# A Helical Minibinder on a KIX Domain-Containing Protein

The target is a KIX domain-containing protein from the nematode Diploscapter pachys; the stretch used here may be one domain of a longer chain. KIX domains are best known as docking sites for the activation segments of transcription factors. Every structure and every effect on binding described below is computed, and none has been tested by experiment.

Target sequence: MDYDNEIEYVHQIFCDLYMYEFPNPEPSKFEFEKDWHDFIGDQTRSHMACRILVQIFPRPIFRATCDPRIKDLFRFVRHVERQIFEMADDLEDYFHLIDEKVGEIRENLHRNASLKKLKEELKIDIP

The binder is a 78-residue helical minibinder.

Starting design: SREKIVEWVSEHFGLSASTTRALIDLAEEAIRRGMTEEEGERLFREIRRVLDSRGIRVSDTKADLLQFVILVLIQNHQ

The two are predicted to dock like this:
């Protein structure tokens, strides 16, 4: 079995599930949109949110949960992407800030052995 | 709706609608009993049994993901 292919399969299913639950990115809350926002589409924004999502759940080993923890994680990831979308000065800055967030999560997972510690470090409410 | 969930799961996991409905029924019953870690393990075994009885072989990772997706979709669409 190709282990990398199985991980990609898991990531694709997570992304598809995320987009099923949230087909559109969170709209900006700013009264005036920045000019560069015209150069990025909703699908690209949703894909960037998925890059953040799969970094948090690179290898899901949960058997089950009956509470809405995963939906809260989806909402958190969606909010983080929107915040980056609002903060970025241009399209290049947007991709850079997404990459920084992905790297930040990756580093926190290496340092923090438990999901509870990750929640505290990133201020995520994952039950 | 339940039928949309059946279609989504069937398509993404290569399952018949009949099989998917059986798995969803198991998950709904597990939720009614109260989802604990122990109940989640029991549900996994029941899901594996259904797949085996229908000649469907999947890795543990794929079966675990299937259970997870079903639970998420059911709970999000109550």
């Amino acid at each position: 079995m190709d282990y990398d292919n199985e991980i990609e399969y898991v990531h694709q299913i997570f992304c598809d599930l995320y987009m099923y639950e949230f087909p559109n990115p969170e709209p900006s809350k700013f009264e005036f949109e920045k000019d560069w926002h015209d150069f990025i589409g909703d699908q690209t924004r949703s894909h960037m949110a998925c890059r953040i999502l799969v970094q948090i759940f690179p290898r899901p080993i949960f058997r089950a949960t009956c509470d809405p923890r995963i939906k809260d994680l989806f909402r958190f990831v969606r909010h983080v992407e929107r915040q980056i979308f609002e903060m970025a000065d241009d399209l290049e800055d947007y991709f850079h800030l997404i990459d920084e967030k992905v790297g930040e999560i990756r580093e926190n997972l290496h340092r923090n052995a438990s999901l509870k510690k990750l929640k505290e470090e990133l201020k995520i409410d994952i039950p | 709706s339940r039928e949309k969930i059946v279609e989504w799961v069937s398509e993404h996991f290569g399952l018949s609608a009949s099989t998917t409905r059986a798995l969803i029924d198991l998950a709904e019953e597990a939720i009614r009993r109260g989802m604990t870690e122990e109940e989640g393990e029991r549900l996994f075994r029941e899901i594996r049994r259904v797949l085996d009885s229908r000649g469907i072989r999947v890795s543990d990772t794929k079966a675990d993901l299937l259970q997870f997706v079903i639970l998420v979709l059911i709970q999000n669409h109550q």

In the starting model, the binder's helix 4 lies along a largely nonpolar groove of the target. L65 packs on the target's Y9, V10, I13 and F14; F68 on F14 and I70; V69 on L17; V72 on L17 and I70; L73 on L17 and Y20. Helix 1 adds W8, against the target's D16, L17 and Y20, and H12, against I13 and D16. The rim is more polar. The binder's E41 and D64 form salt bridges with the target's R63, S59 hydrogen-bonds to E6, and N76 and H77 both hydrogen-bond to E21.

1. The first mutant carries two substitutions, M35W and K62F. M35, in a loop, makes only slight contact with the target's C66, while K62, on helix 4, packs on Y9. Here's my read on M35W with K62F: probably no real difference in affinity, so the working design is unchanged. In the model W35 packs on C66 and F62 still packs on Y9, but the binder's S59 loses its hydrogen bond to E6. The added aromatic surface may be offset by that lost polar contact.

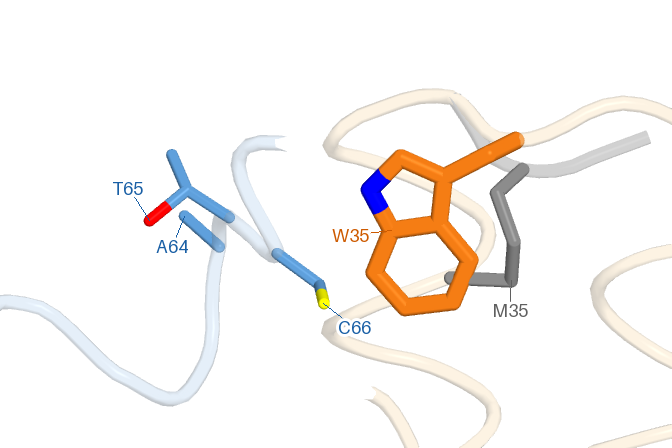
Close-up of M35W with the target's A64, T65 and C66; the old side chain is gray, the new one orange and the target's residues blue. Dashes in these pictures mark polar contacts in a single prediction; some don't hold up in repeat predictions, and the text doesn't count them.

2. V72F changes a helix 4 residue that packs on the target's L17 and I70. Regarding the target, the V72F variant is predicted to be a better binder than the working design, and it takes over that role. F72 keeps both contacts and adds E21, K71 and F74, although the neighboring N76 no longer packs on E21. The likely reason is size: phenylalanine covers more of this mostly nonpolar patch than valine can.

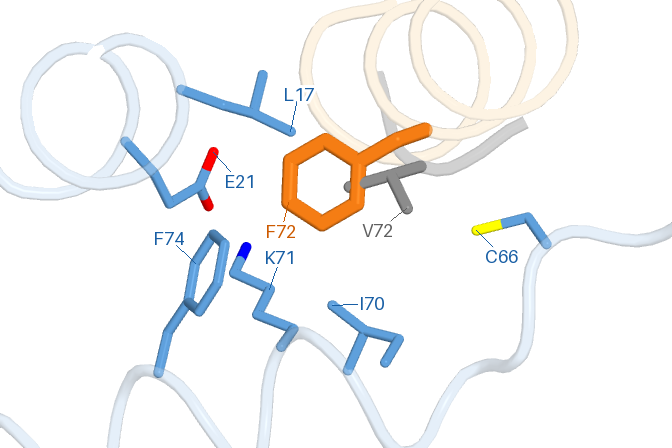
Close-up of V72F with the target's L17, E21, C66, I70, K71 and F74.

3. The next mutant joins K4E, on helix 1, to L73R, on helix 4. K4 only grazes the target's Y20; L73 packs on L17 and Y20. It is the K4E, L73R variant whose binding is assessed here, and that binding is predicted to be weaker than that of the working design, which stands. E4 still only grazes Y20. R73 keeps its packing on L17 and Y20 and gains a hydrogen bond to Y20, while the binder's H12 gains a backbone hydrogen bond to Y9 and F68 packs on F62. Placing a charge against nonpolar surface may cost more than these contacts return, but the pair alone cannot show which substitution matters.

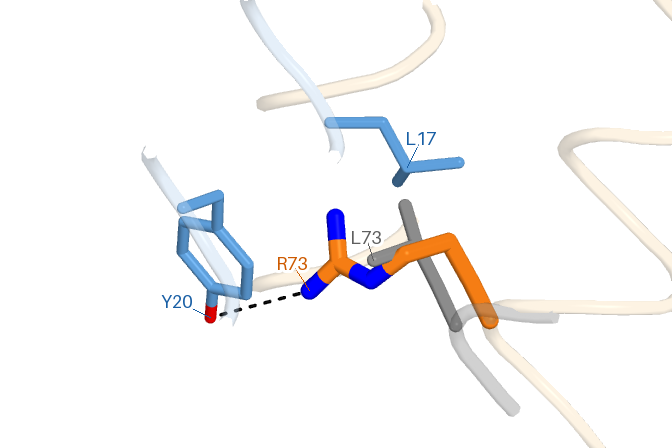
Close-up of L73R, from the mutant that also carries K4E, with the target's L17 and Y20.

4. L73R now appears alone, again replacing a leucine that packs on the target's L17 and Y20. The binder bearing L73R is predicted to underperform the working design and is set aside. R73 makes the same packing contacts and the same new hydrogen bond to Y20, and H12 again gains its backbone hydrogen bond to Y9. The binder's H77, however, loses both its packing on Y20 and its hydrogen bond to E21. The substitution is thus unfavorable by itself, plausibly because arginine's charge suits this nonpolar contact poorly.

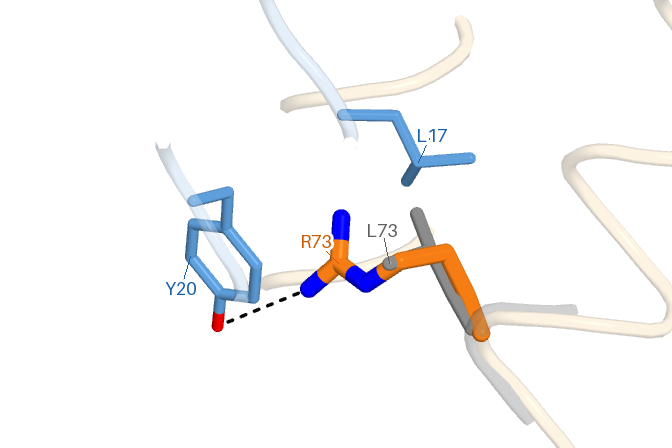
Close-up of L73R as a single substitution, with the target's L17 and Y20.

5. G40Q and Q67A come together. G40, on helix 3, barely reaches the target's A64, and Q67, on helix 4, has no steady contact with the target. Carrying G40Q and Q67A, the binder is probably no different from the working design, which is kept. Q40 brushes R63 instead of A64, and A67 remains without steady contact. Little changes at the interface, which fits the flat prediction.

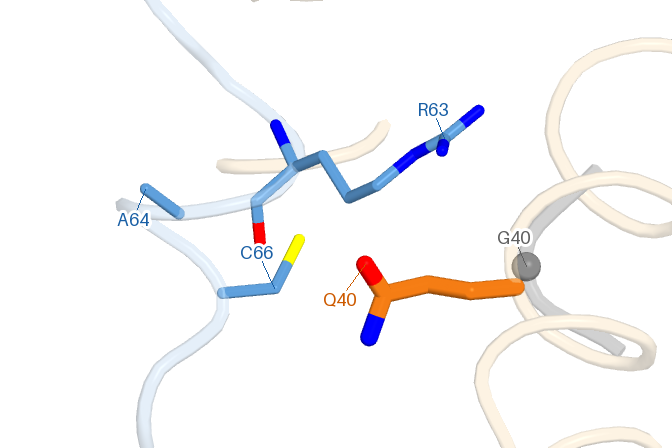
Close-up of G40Q with the target's R63, A64 and C66.

6. M35A trims the loop methionine, which now lightly touches the target's A64 and T65. Once M35A is made, the binder is expected to grip the target about as tightly as the working design does, and the latter is retained. A35 keeps only a faint touch on T65, while the binder's L65 gains packing on F14. A side chain with so little contact probably has little to lose.

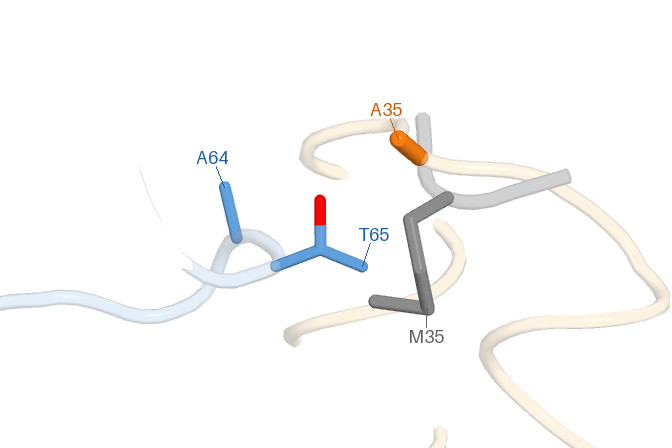
Close-up of M35A with the target's A64 and T65.

7. K4E is tried alone, at the helix 1 position that only grazes the target's Y20. Here's my read on K4E: probably no real difference in affinity, and the working design stays as it is. E4 touches Y20 as lightly as K4 did. Elsewhere, the binder's L65 gains packing on F14 and D64 loses its salt bridge with R63. Seen beside the two earlier L73R mutants, this suggests that L73R accounts for most of the loss predicted for the pair.

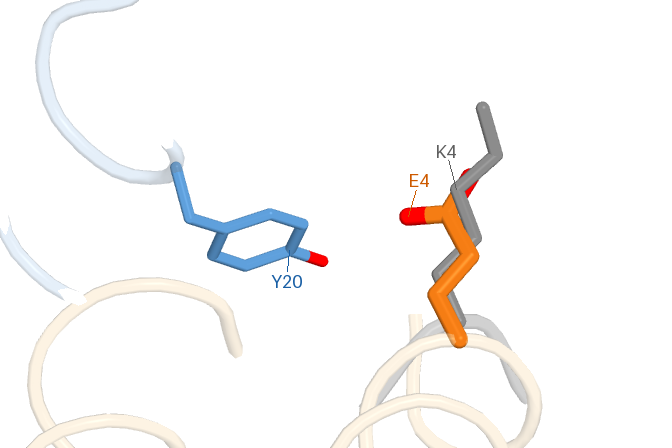
Close-up of K4E with the target's Y20.

8. S59H and Q67F are made together. S59, in a loop, hydrogen-bonds to the target's E6; Q67 has no steady contact. Regarding the target, the S59H, Q67F variant is predicted to be a worse binder than the working design, which remains in place. H59 packs on M1 and gives up the bond to E6, while F67 only grazes R63. An exposed nonpolar ring at position 67 may bring little benefit, but the two effects cannot be separated here.

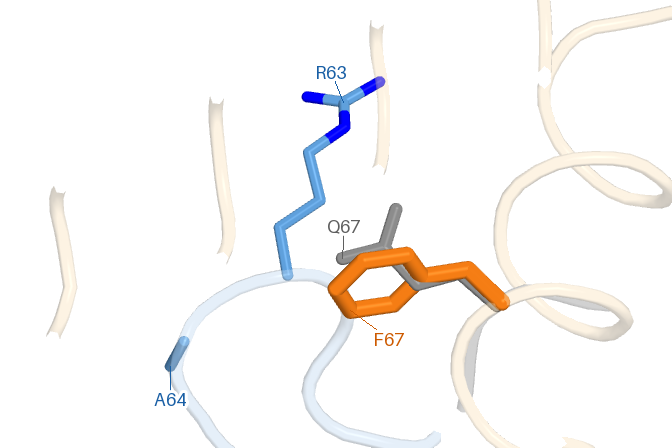
Close-up of Q67F with the target's R63 and A64.

9. N76Y sits near the end of helix 4, where N76 now packs on the target's K71. It is the N76Y variant whose binding is assessed here, and that binding is predicted to be stronger than that of the working design; the substitution is carried forward. Y76 packs on C66, D67 and P68, its side chain hydrogen-bonds to the backbone of C66, and its own backbone hydrogen-bonds to K71. The binder's L65 and V69 gain packing on F14 and L17, while D64 loses its salt bridge with R63 and F72 its packing on K71. Tyrosine probably helps by pairing a broad aromatic ring with a polar hydroxyl.

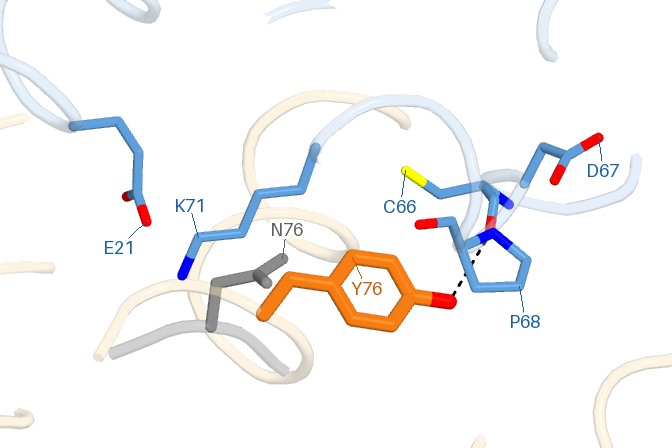
Close-up of N76Y with the target's E21, C66, D67, P68 and K71.

10. H77N alters the loop residue just after helix 4, where H77 packs on the target's Y20 and hydrogen-bonds to E21. The binder bearing H77N is predicted to underperform the working design, so H77 stays. N77 merely grazes Y20 and E21, and the binder's Y76 loses its hydrogen bond to the backbone of C66. The smaller asparagine probably fills this spot less well.

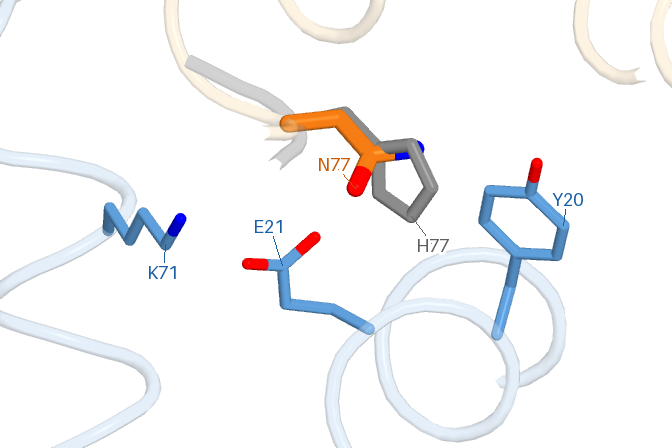
Close-up of H77N with the target's Y20, E21 and K71.

11. L71A shortens a helix 4 side chain that packs on the target's T65 and C66. Carrying L71A, the binder is probably weaker than the working design, and L71 is kept. A71 barely meets C66. Three other binder residues lose packing: M35 on T65, L65 on F14 and F68 on C66. D64 regains its salt bridge with R63 and Q75 packs on C66, yet the likely net effect of the smaller side chain is lost nonpolar contact.

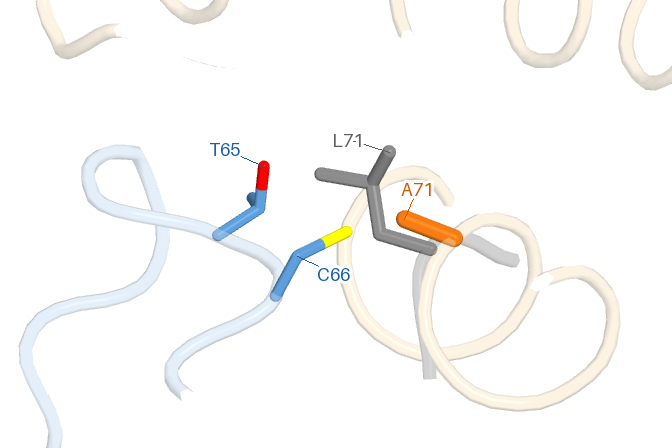
Close-up of L71A with the target's T65 and C66.

12. K62R and D64N fall two residues apart on helix 4. K62 packs on the target's Y9; D64 packs on F62 and R63 and hydrogen-bonds to the backbone of both. Once K62R and D64N are made, the binder is predicted to grip the target more tightly than the working design does, and both are carried forward. R62 packs on E6 and Y9 and forms a salt bridge with E6, whereas N64 only grazes F62. The binder's T61 loses its packing on E6, and L65 its packing on F14. The new charge pairing is the plausible source of the gain, though the contribution of D64N remains unknown.

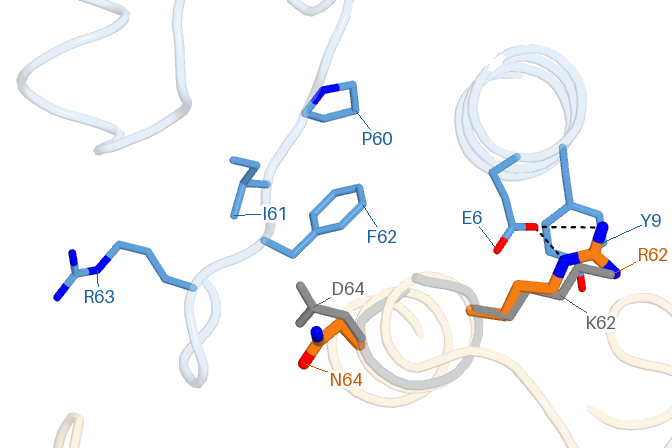
Close-up of K62R and D64N with the target's E6, Y9, P60, I61, F62 and R63.

13. W8F and M35P are paired. W8, on helix 1, packs on the target's D16, L17 and Y20; M35 packs on T65. Here's my read on W8F with M35P: probably a large loss in affinity, and the working design is kept. F8 and P35 touch the same target residues as before. Away from them, the binder's R62 loses its packing and salt bridge with E6, and Q67 its hydrogen bond to the backbone of A64, while H12 gains packing on I13 and a hydrogen bond to D16 and T61 packs on E6. The lost charge pairing may contribute, but the contacts do not fully explain so large a drop or assign it to either substitution.

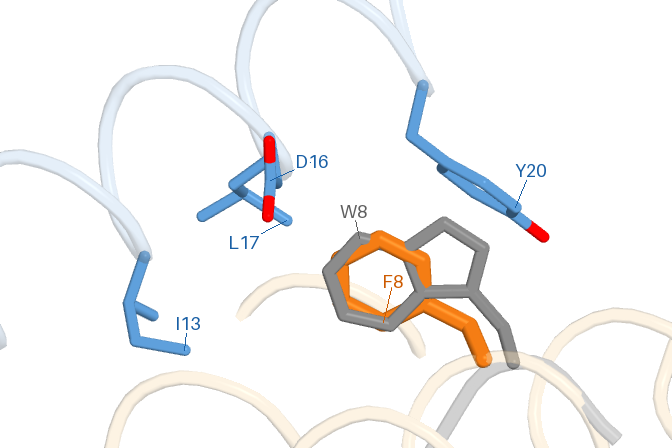
Close-up of W8F with the target's I13, D16, L17 and Y20.

14. E37Q neutralizes a helix 3 residue that forms a salt bridge with the target's R63 and a hydrogen bond to T65. Regarding the target, the E37Q variant is predicted to be as good a binder as the working design, which is left unchanged. Q37 only brushes A64 and T65. The salt bridge appears to add little, perhaps because water competes for such charges at a surface.

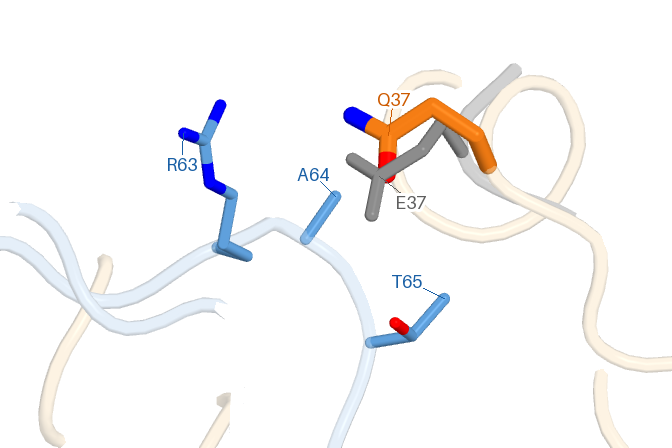
Close-up of E37Q with the target's R63, A64 and T65.

15. H77L returns to the loop histidine that packs on the target's Y20 and hydrogen-bonds to E21. It is the H77L variant whose binding is assessed here, and that binding is predicted to be far weaker than that of the working design, which stands. L77 packs on both Y20 and E21 but has no side-chain group to hydrogen-bond with E21. The binder's H12 gains packing on I13 and a hydrogen bond to D16, while R62, V69 and F72 lose packing on E6, L17 and E21. Losing the polar partner for E21 is a likely part of the cost.

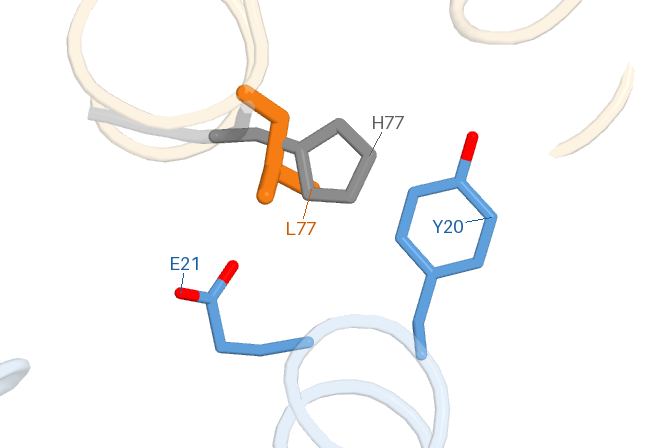
Close-up of H77L with the target's Y20 and E21.

16. Y76H replaces the tyrosine that packs on the target's C66, D67 and P68, with its side chain bonded to the backbone of C66 and its backbone to K71. The binder bearing Y76H is predicted to underperform the working design, and Y76 remains. H76 packs only on K71, though the binder's H12 gains packing on I13. The smaller histidine ring probably cannot replace the broad contact tyrosine makes.

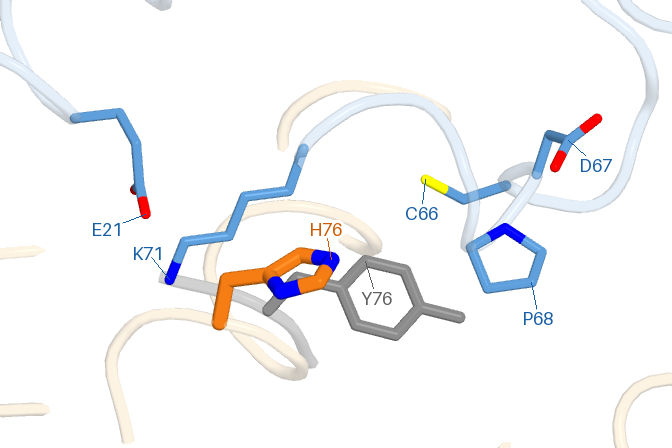
Close-up of Y76H with the target's E21, C66, D67, P68 and K71.

17. E37S revisits the helix 3 glutamate, with its salt bridge to the target's R63 and hydrogen bond to T65. Carrying E37S, the binder is probably no different from the working design, which again stays as it is. S37 just touches A64 and T65. As with glutamine, removing the charge appears to cost little.

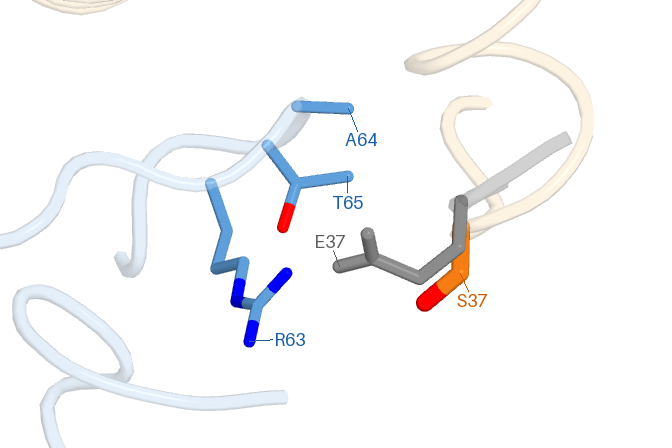
Close-up of E37S with the target's R63, A64 and T65.

The overall best is therefore the design from the twelfth mutant, which differs from the start by V72F, N76Y, K62R and D64N. It is predicted to bind far better than the starting design, and its modeled interface is confident.

Final design: SREKIVEWVSEHFGLSASTTRALIDLAEEAIRRGMTEEEGERLFREIRRVLDSRGIRVSDTRANLLQFVILFLIQYHQ

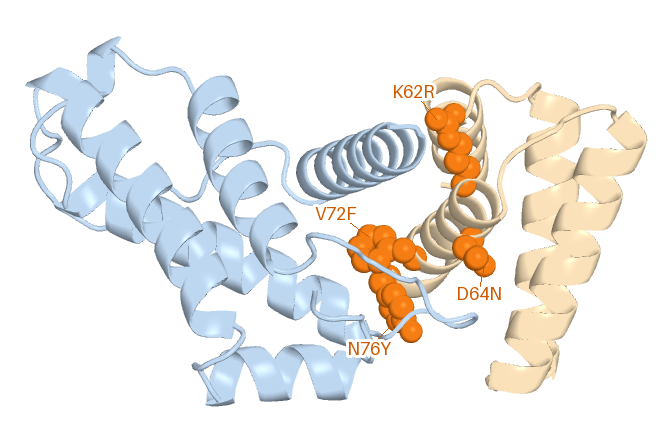
The whole final complex, with the target pale blue, the binder pale orange and the side chains that differ from the start shown as orange spheres.

What this target wants, according to the predictions, is a nonpolar helix with selective polar contacts at its edges. Helix 4 carries most of the interface. Position 72 favors a large aromatic side chain over valine, against the target's L17, I70 and F74. Position 73 favors leucine beside L17 and Y20; arginine is disfavored even though it gains a hydrogen bond. Position 71 favors leucine over alanine, to cover T65 and C66.

At position 76, tyrosine is favored over both asparagine and histidine, since it spans C66, D67 and P68 while bonding to the backbone of C66. Position 77 favors histidine, which combines packing on Y20 with a hydrogen bond to E21; asparagine loses most of the contact, and leucine loses the hydrogen bond. At position 62, arginine can pair with the acidic E6, but its benefit was seen only together with D64N.

Other positions look more forgiving. K4E, M35A and both neutral replacements of E37 are predicted to change little, so a visible salt bridge is not always worth protecting. W8 and S59 remain open questions, because each was changed only alongside another residue; keeping them is the cautious choice. The predictions thus favor filling the groove with nonpolar bulk, placing polar groups where the target offers a partner, and avoiding charge against L17 and Y20 or undersized side chains at positions that already pack well.